# Edit by edit along the surface of a PDZ domain

A tyrosine stands on a helix of our target, an archaeal PDZ domain-containing protein, offering both an aromatic face and a hydroxyl. Against it lies a 63-residue minibinder.

The target: MDLQGRVVAINTATIPYAEGIGFAIPINAALGISRQILEHGHVQRPWLGVAGYDVDRRVASYYGIASRQGVFLAEVSAKSPAEIAGLQVGDVITTLGGRPLAGVADLVDALRERAIGDAVDIEAERRGQKIRIKATLASRPF

The starting binder: SNEEYLELLEVIEKSPISKKSRKEFLPIMMEILAADRDYPGDEAYLEEFRAEVIEGLKNLRFV

Predicted starting complex, target first:
Amino acid sequence: MDLQGRVVAINTATIPYAEGIGFAIPINAALGISRQILEHGHVQRPWLGVAGYDVDRRVASYYGIASRQGVFLAEVSAKSPAEIAGLQVGDVITTLGGRPLAGVADLVDALRERAIGDAVDIEAERRGQKIRIKATLASRPF
Amino acid sequence: SNEEYLELLEVIEKSPISKKSRKEFLPIMMEILAADRDYPGDEAYLEEFRAEVIEGLKNLRFV
């Protein structure tokens, strides 16, 4: 099935002329809007597999983070993209996909701009060291 | 100290993070507390630290 935003003529062009109207629906617009839903049944969001909060002053001081910006990780979910990539509880994520993160809201926004299967570069601080890892985003397993 | 450990453990056990992550999180919090605390026995300082941990855990985002 050729699905690259092409009109799915089989589903639409063969739709019953029994409707008797012969409407030429702008099928590309409708299918483009619903392509994710047709393939997956819903809009799927990329998952990294962490939980965190904004770096506070004590974390920033302990880690030597002068900007006091980043996402402090309290959770790295088992078998998640984050765990596979080597992120650990206690890391402070400072950049995702080249985008600086002031806090967790920026992390959420940065992930929403991505797709499942994307490989993203992550910069983090760990015990005074800069860590660079690559994570491949996945679907959330629940 | 043991008292500080137990009080943080109680806060962390009420949080939504997994048991696996709790085992890693608590020692890190104790390290941060120990490094930040130059004044032994200051209960007000400990209360402030616990409040900040509680606030952070209340604002967790799972992504």

That tyrosine is target Y62. The binder's second and third helices lie near it, while its C-terminal strand pairs with the target's backbone. Every structure and binding effect here comes from computation, with nothing measured. Each variant edits the running best, initially the starting binder.

## The terminal strand and the helices

Binder E31 hydrogen-bonds to target Y62 and forms a salt bridge with R127, while the binder's last residue, V63, nestles against target L107 and L111. Does E31Y+V63Y weaken predicted binding? Yes, the prediction is a much weaker binder. Position 31 loses its partners, and the terminal tyrosine keeps its backbone pairing but trades target L111 for V104 and V108. The lost salt bridge or the bulkier terminus could be responsible.

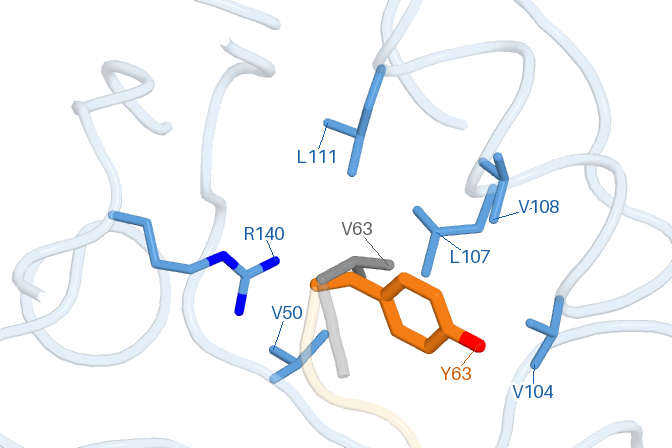
V63Y near target V104, L107, V108 and L111, with the old side chain gray, the new one orange and target residues blue. Only one of the repeated predictions is pictured each time, with dashes for its possible hydrogen bonds; the text goes by what most predictions agree on, which may be fewer bonds.

Binder S18, in a loop, hydrogen-bonds to target E75, and I28 in the second helix touches target F72, V89 and G90. Is S18R+I28M tolerated without loss of affinity? No, predicted affinity falls sharply. Methionine keeps the same neighbors and arginine gains a salt bridge to E75, but binder S21 loses its hydrogen bonds and E31 its salt bridge. The long arginine may disrupt a network suited to small serines.

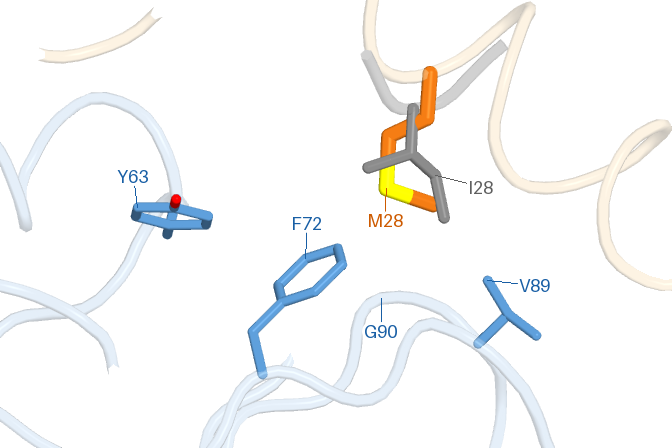
I28M beside target F72, V89 and G90.

Binder D36 and E52, in the second and third helices, both form salt bridges with target R58, and E52 also sits near target D56. Is weaker binding predicted for D36R+E52N? No, better binding is predicted, and this becomes the running best. R36 leans on target Y62, while N52 hydrogen-bonds to target Y63 and the backbone of D54 and D56. A neutral amide plausibly relieves repulsion from D56, though either edit could supply the gain.

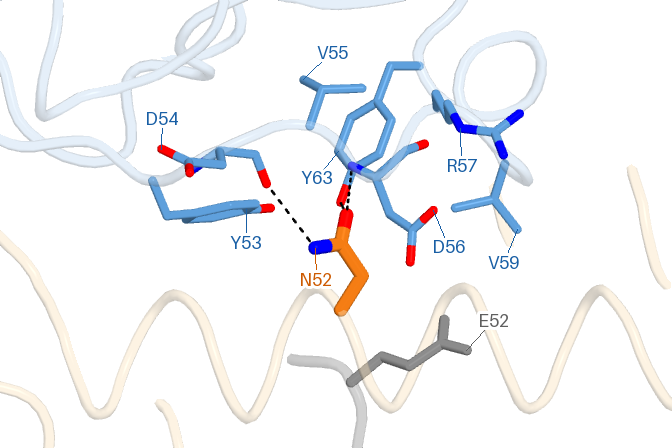
E52N among target D54, D56 and Y63.

Binder G56 in the third helix grazes target Y53, and F62 in the strand rests on target A51. True or false: G56Y+F62M changes binding very little? False; modelled binding deteriorates greatly. The tyrosine reaches target Y53, R58 and V59, and methionine touches A51 and E75, but binder I32 and R36 leave target Y62. A ring in place of glycine may push the helices out of position.

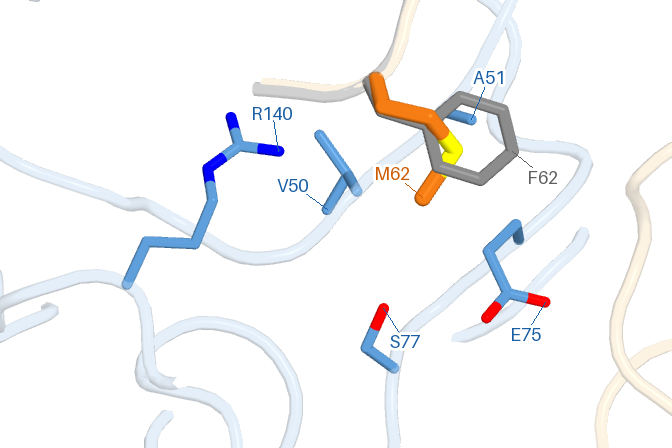
F62M near target A51 and E75.

Binder K20 in the second helix forms a salt bridge with target E83, as E48 in the third does with target R58. Is K20R+E48V likely to make the binder stickier? Yes, it is predicted to be stickier, and both edits carry forward. R20 keeps the bridge, touches target A78 and hydrogen-bonds to the backbone of V76. V48 meets target R58 and V59, and binder Y45 also reaches V59. Arginine's extra hydrogen bonding and a closer nonpolar fit may both help.

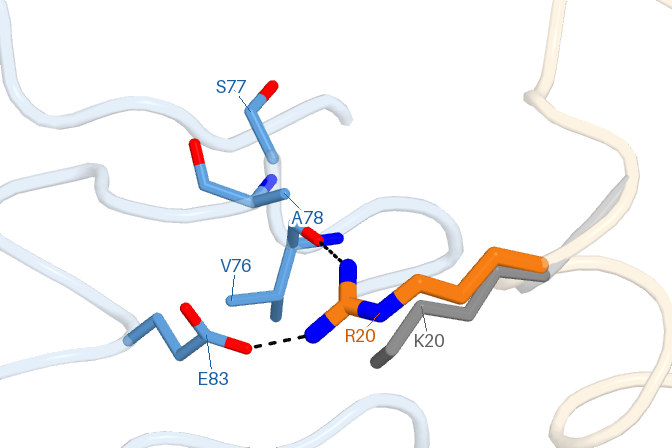
K20R beside target V76, A78 and E83.

## Around the target's tyrosines

Binder G56 still only brushes target Y53, and nearby N59 has no lasting partner. Is G56N+N59Q expected to enhance or reduce affinity? It is expected to reduce it. N56 settles against Y53 and Q59 finds nothing, while binder I32 and the loop residue D42 lose their contacts with target Y62. Position 56 is the likelier cause, since a side chain there could shift the helix.

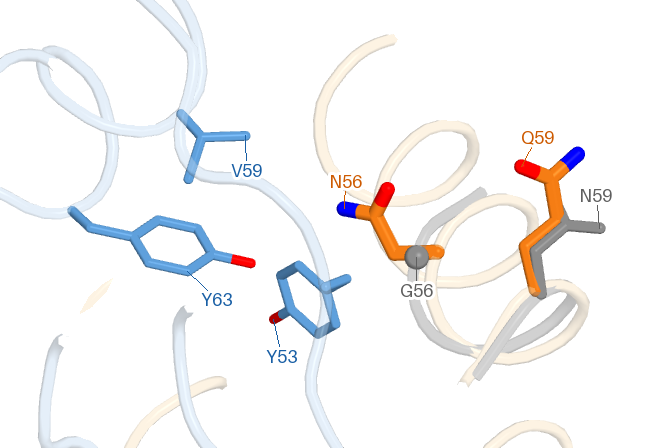
G56N and N59Q with target Y53, V59 and Y63.

Binder I32 in the second helix lies against target Y62 and Y63, and G56 skims Y53. Might I32R+G56N give a weaker binder? Yes, weaker by prediction. R32 hydrogen-bonds to the backbone of target Y63 but leaves Y62, as do binder R36 and D42. N56 again meets Y53. A new polar bond may be poor compensation for a looser hold on Y62.

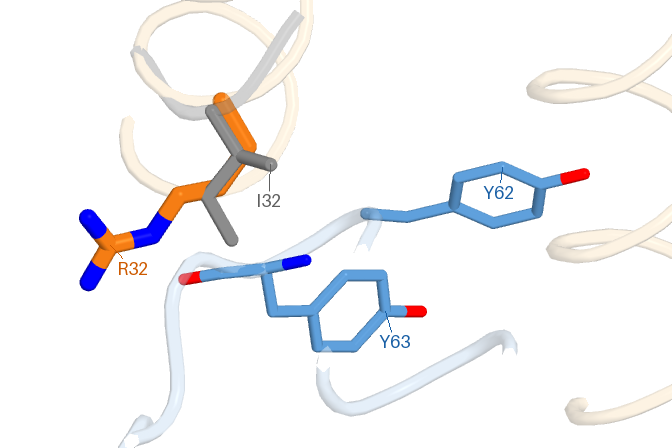
I32R beside target Y62 and Y63.

Binder I17, in a loop, touches target A74 and E75, whereas E55 in the third helix has no regular contact. Does affinity survive I17L+E55R? Yes, computed affinity is about unchanged, and the running best stays. Leucine covers the same residues, and R55 remains unengaged. Binder R61 loses its backbone bond to target G52, so that loss need not be costly.

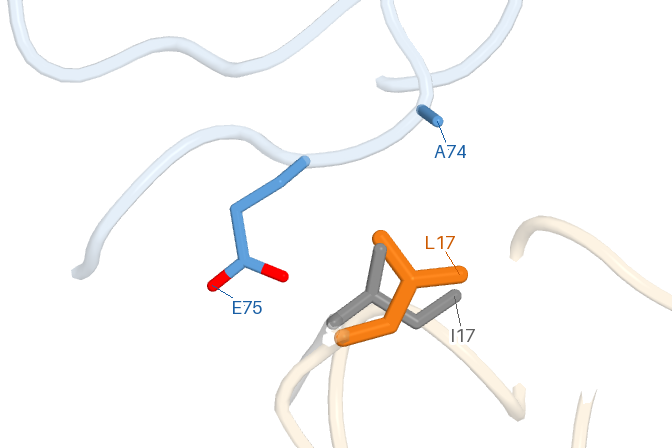
I17L against target A74 and E75.

Binder E24 in the second helix rests against target V89, and G56 just reaches Y53. Should we expect E24A+G56N to bind less well? Yes, weaker binding is predicted. Alanine still touches V89 and N56 contacts Y53, but binder I32, R36 and D42 all let go of target Y62. Every G56N variant so far loses D42's hydrogen bond, which casts suspicion on that edit, although it never appears alone.

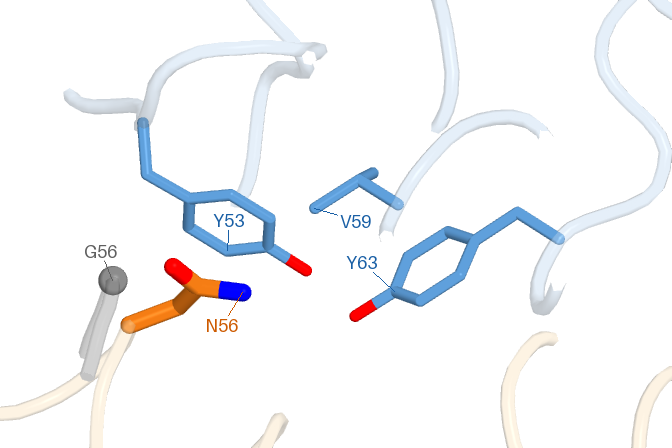
G56N near target Y53, V59 and Y63.

## The helices and the loop before the strand

Binder Y45 in the third helix covers target V59 and Y62, and L60, just before the strand, covers target A51 and G52. True or false: Y45V+L60R makes little difference? False; predicted binding drops steeply. V45 keeps only Y62, R60 keeps only A51, and binder N52 withdraws from target D56. Valine is probably too short to span its site, and a charged side chain may suit the alanine and glycine patch poorly.

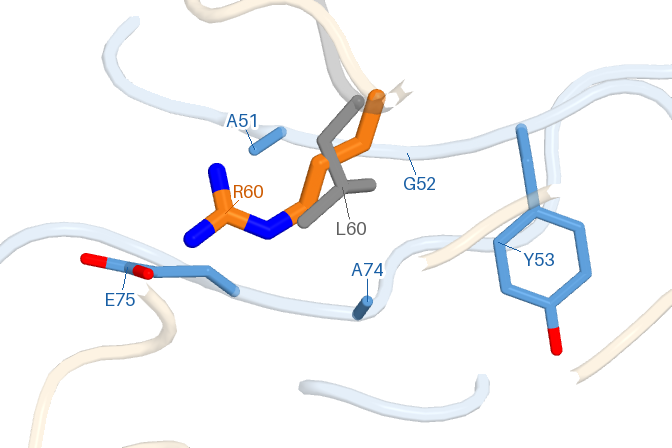
L60R near target A51 and G52.

Binder S21 in the second helix hydrogen-bonds to target E75 and the backbone of V76, while L57 in the third lightly touches target Y53 and A74. Is S21A+L57A likely to be stickier? No, the model makes it far less sticky. A21 still touches E75 but has no hydroxyl for those bonds, and A57 only grazes Y53. The missing bonds are a natural explanation, though trimming leucine may also loosen the binder's core.

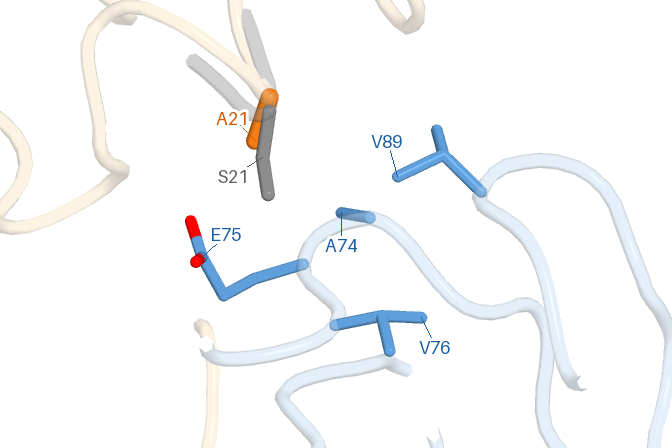
S21A beside target E75 and V76.

Binder R36 lies on target Y62 and hydrogen-bonds to the backbone of S61, and L60 sits over target A51 and G52. Do we expect R36D+L60I to raise or lower affinity? We expect it to lower affinity. Isoleucine retains leucine's partners, but D36 finds none, failing to regain its original bridge to target R58. That points toward position 36, without excluding a cost from isoleucine's branching.

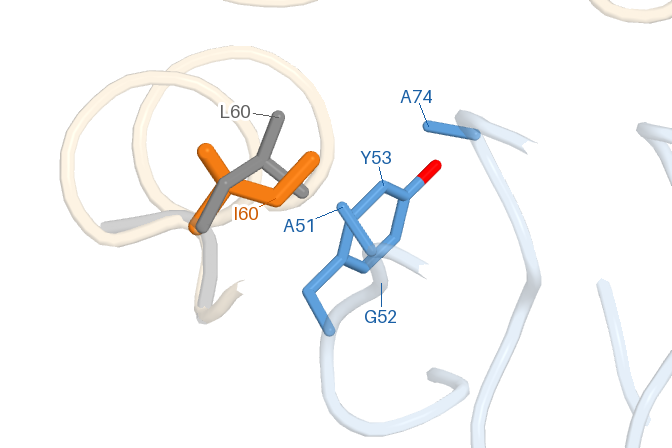
L60I over target A51 and G52.

Binder I28 now touches target V89, and N52 hydrogen-bonds to target Y63 and the backbone of D54 and D56. Does I28V+N52E make a weaker binder? Yes, a far weaker one is predicted. V28 exchanges V89 for target F72 and G90. E52 has plenty of contacts, but loses the D54 bond and brings negative charge back beside D56. Repulsion would fit the earlier E52N result, though the smaller valine may contribute.

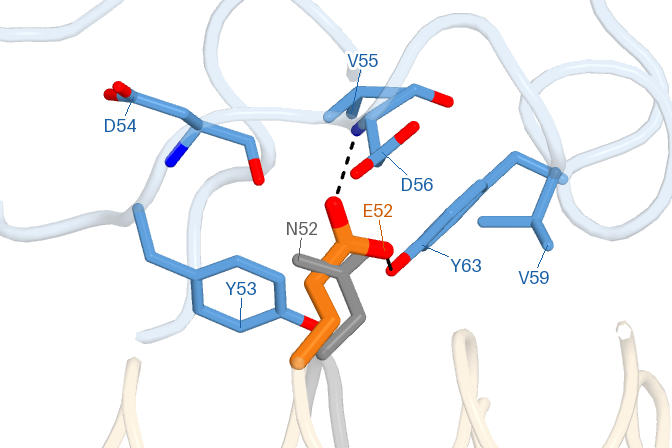
N52E among target D54, D56 and Y63.

Binder E24 contacts target V89, and V48 contacts target R58 and V59. Can the binder take E24F+V48Y with no loss of affinity? No, the computed loss is large. F24 spreads over target F72, V89 and G90, and Y48 hydrogen-bonds to D56. Yet positions 45 and 48 both leave target V59, and binder N52 loses its bond to D56's backbone. The tyrosine may crowd a corner that valine fits.

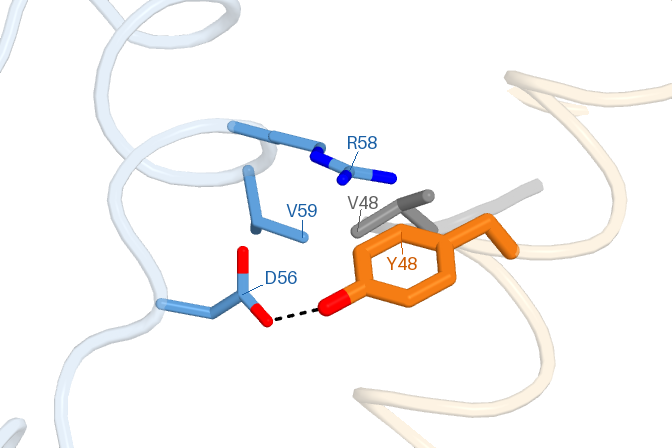
V48Y near target D56, R58 and V59.

## The second helix and the terminal strand

Binder I28 meets target V89, while binder F62 lies against target A51 and E75, its backbone bonded to R140. Would one expect poorer binding from I28V+F62L? Yes, much poorer binding is expected. V28 again leaves V89 for F72 and G90, and L62 moves to target V50 and R140, without the hydrogen bond. Binder Y45 and V48 also lose target V59. These smaller side chains may change how the whole binder sits.

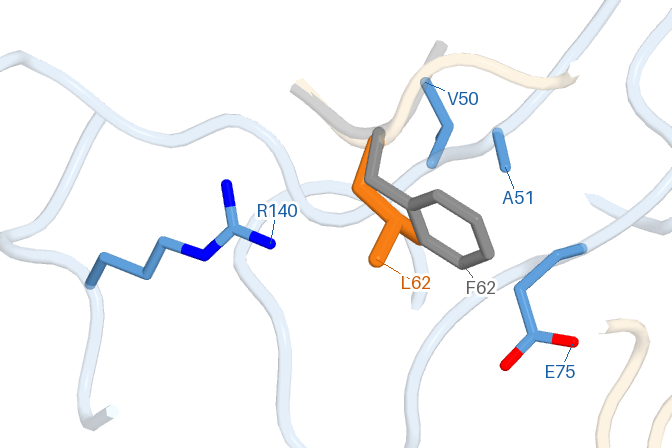
F62L among target V50, A51, E75 and R140.

Binder R36 engages target S61 and Y62, and binder V63 tucks against target L107 and L111. True or false: R36Y+V63I changes binding very little? True; the prediction is about the same, and neither edit is kept. Y36 gives up the S61 bond but stays on Y62. I63 preserves the backbone pairing and touches target L107 and V108. Retaining nonpolar contact at both sites may be enough.

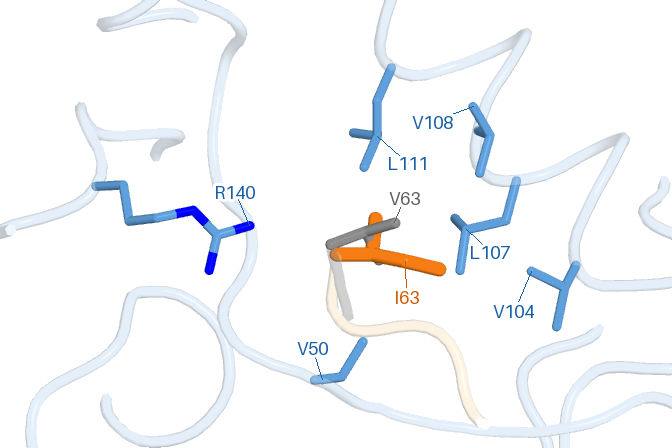
V63I near target L107, V108 and L111.

## The whole interface

The best design carries D36R+E52N and K20R+E48V. It is predicted to bind better than the start, with a confidently modelled interface.

Its sequence: SNEEYLELLEVIEKSPISKRSRKEFLPIMMEILAARRDYPGDEAYLEVFRANVIEGLKNLRFV

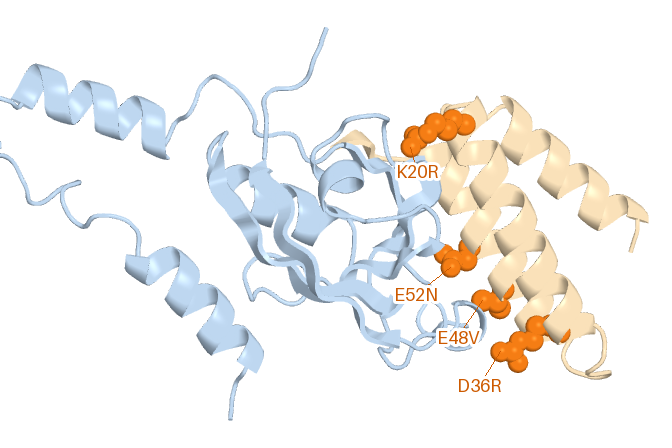
The final complex, with the target pale blue, the binder pale orange and side chains that differ from the start as orange spheres.

What does this target want? Because edits came in pairs, preferences at single positions remain inferences. The predictions favor a binder that surrounds target Y62 and covers V59, using nonpolar I32 and V48, aromatic Y45 and F49, a hydrogen bond from D42, and arginine or tyrosine at 36. They favor neutral, polar N52 beside target D56, small hydroxyls at 18 and 21 for target E75, and R20 reaching target E83.

They also favor keeping the binder's I28 against target V89, E31 paired with target R127, L60 and F62 over target A51, and valine or isoleucine at 63 near target L107. They disfavor replacing binder G56, acidic residues at 36 or 52, and tyrosine at 48 or 63. Above all, they discourage accepting a new contact without checking what the rest of the interface loses.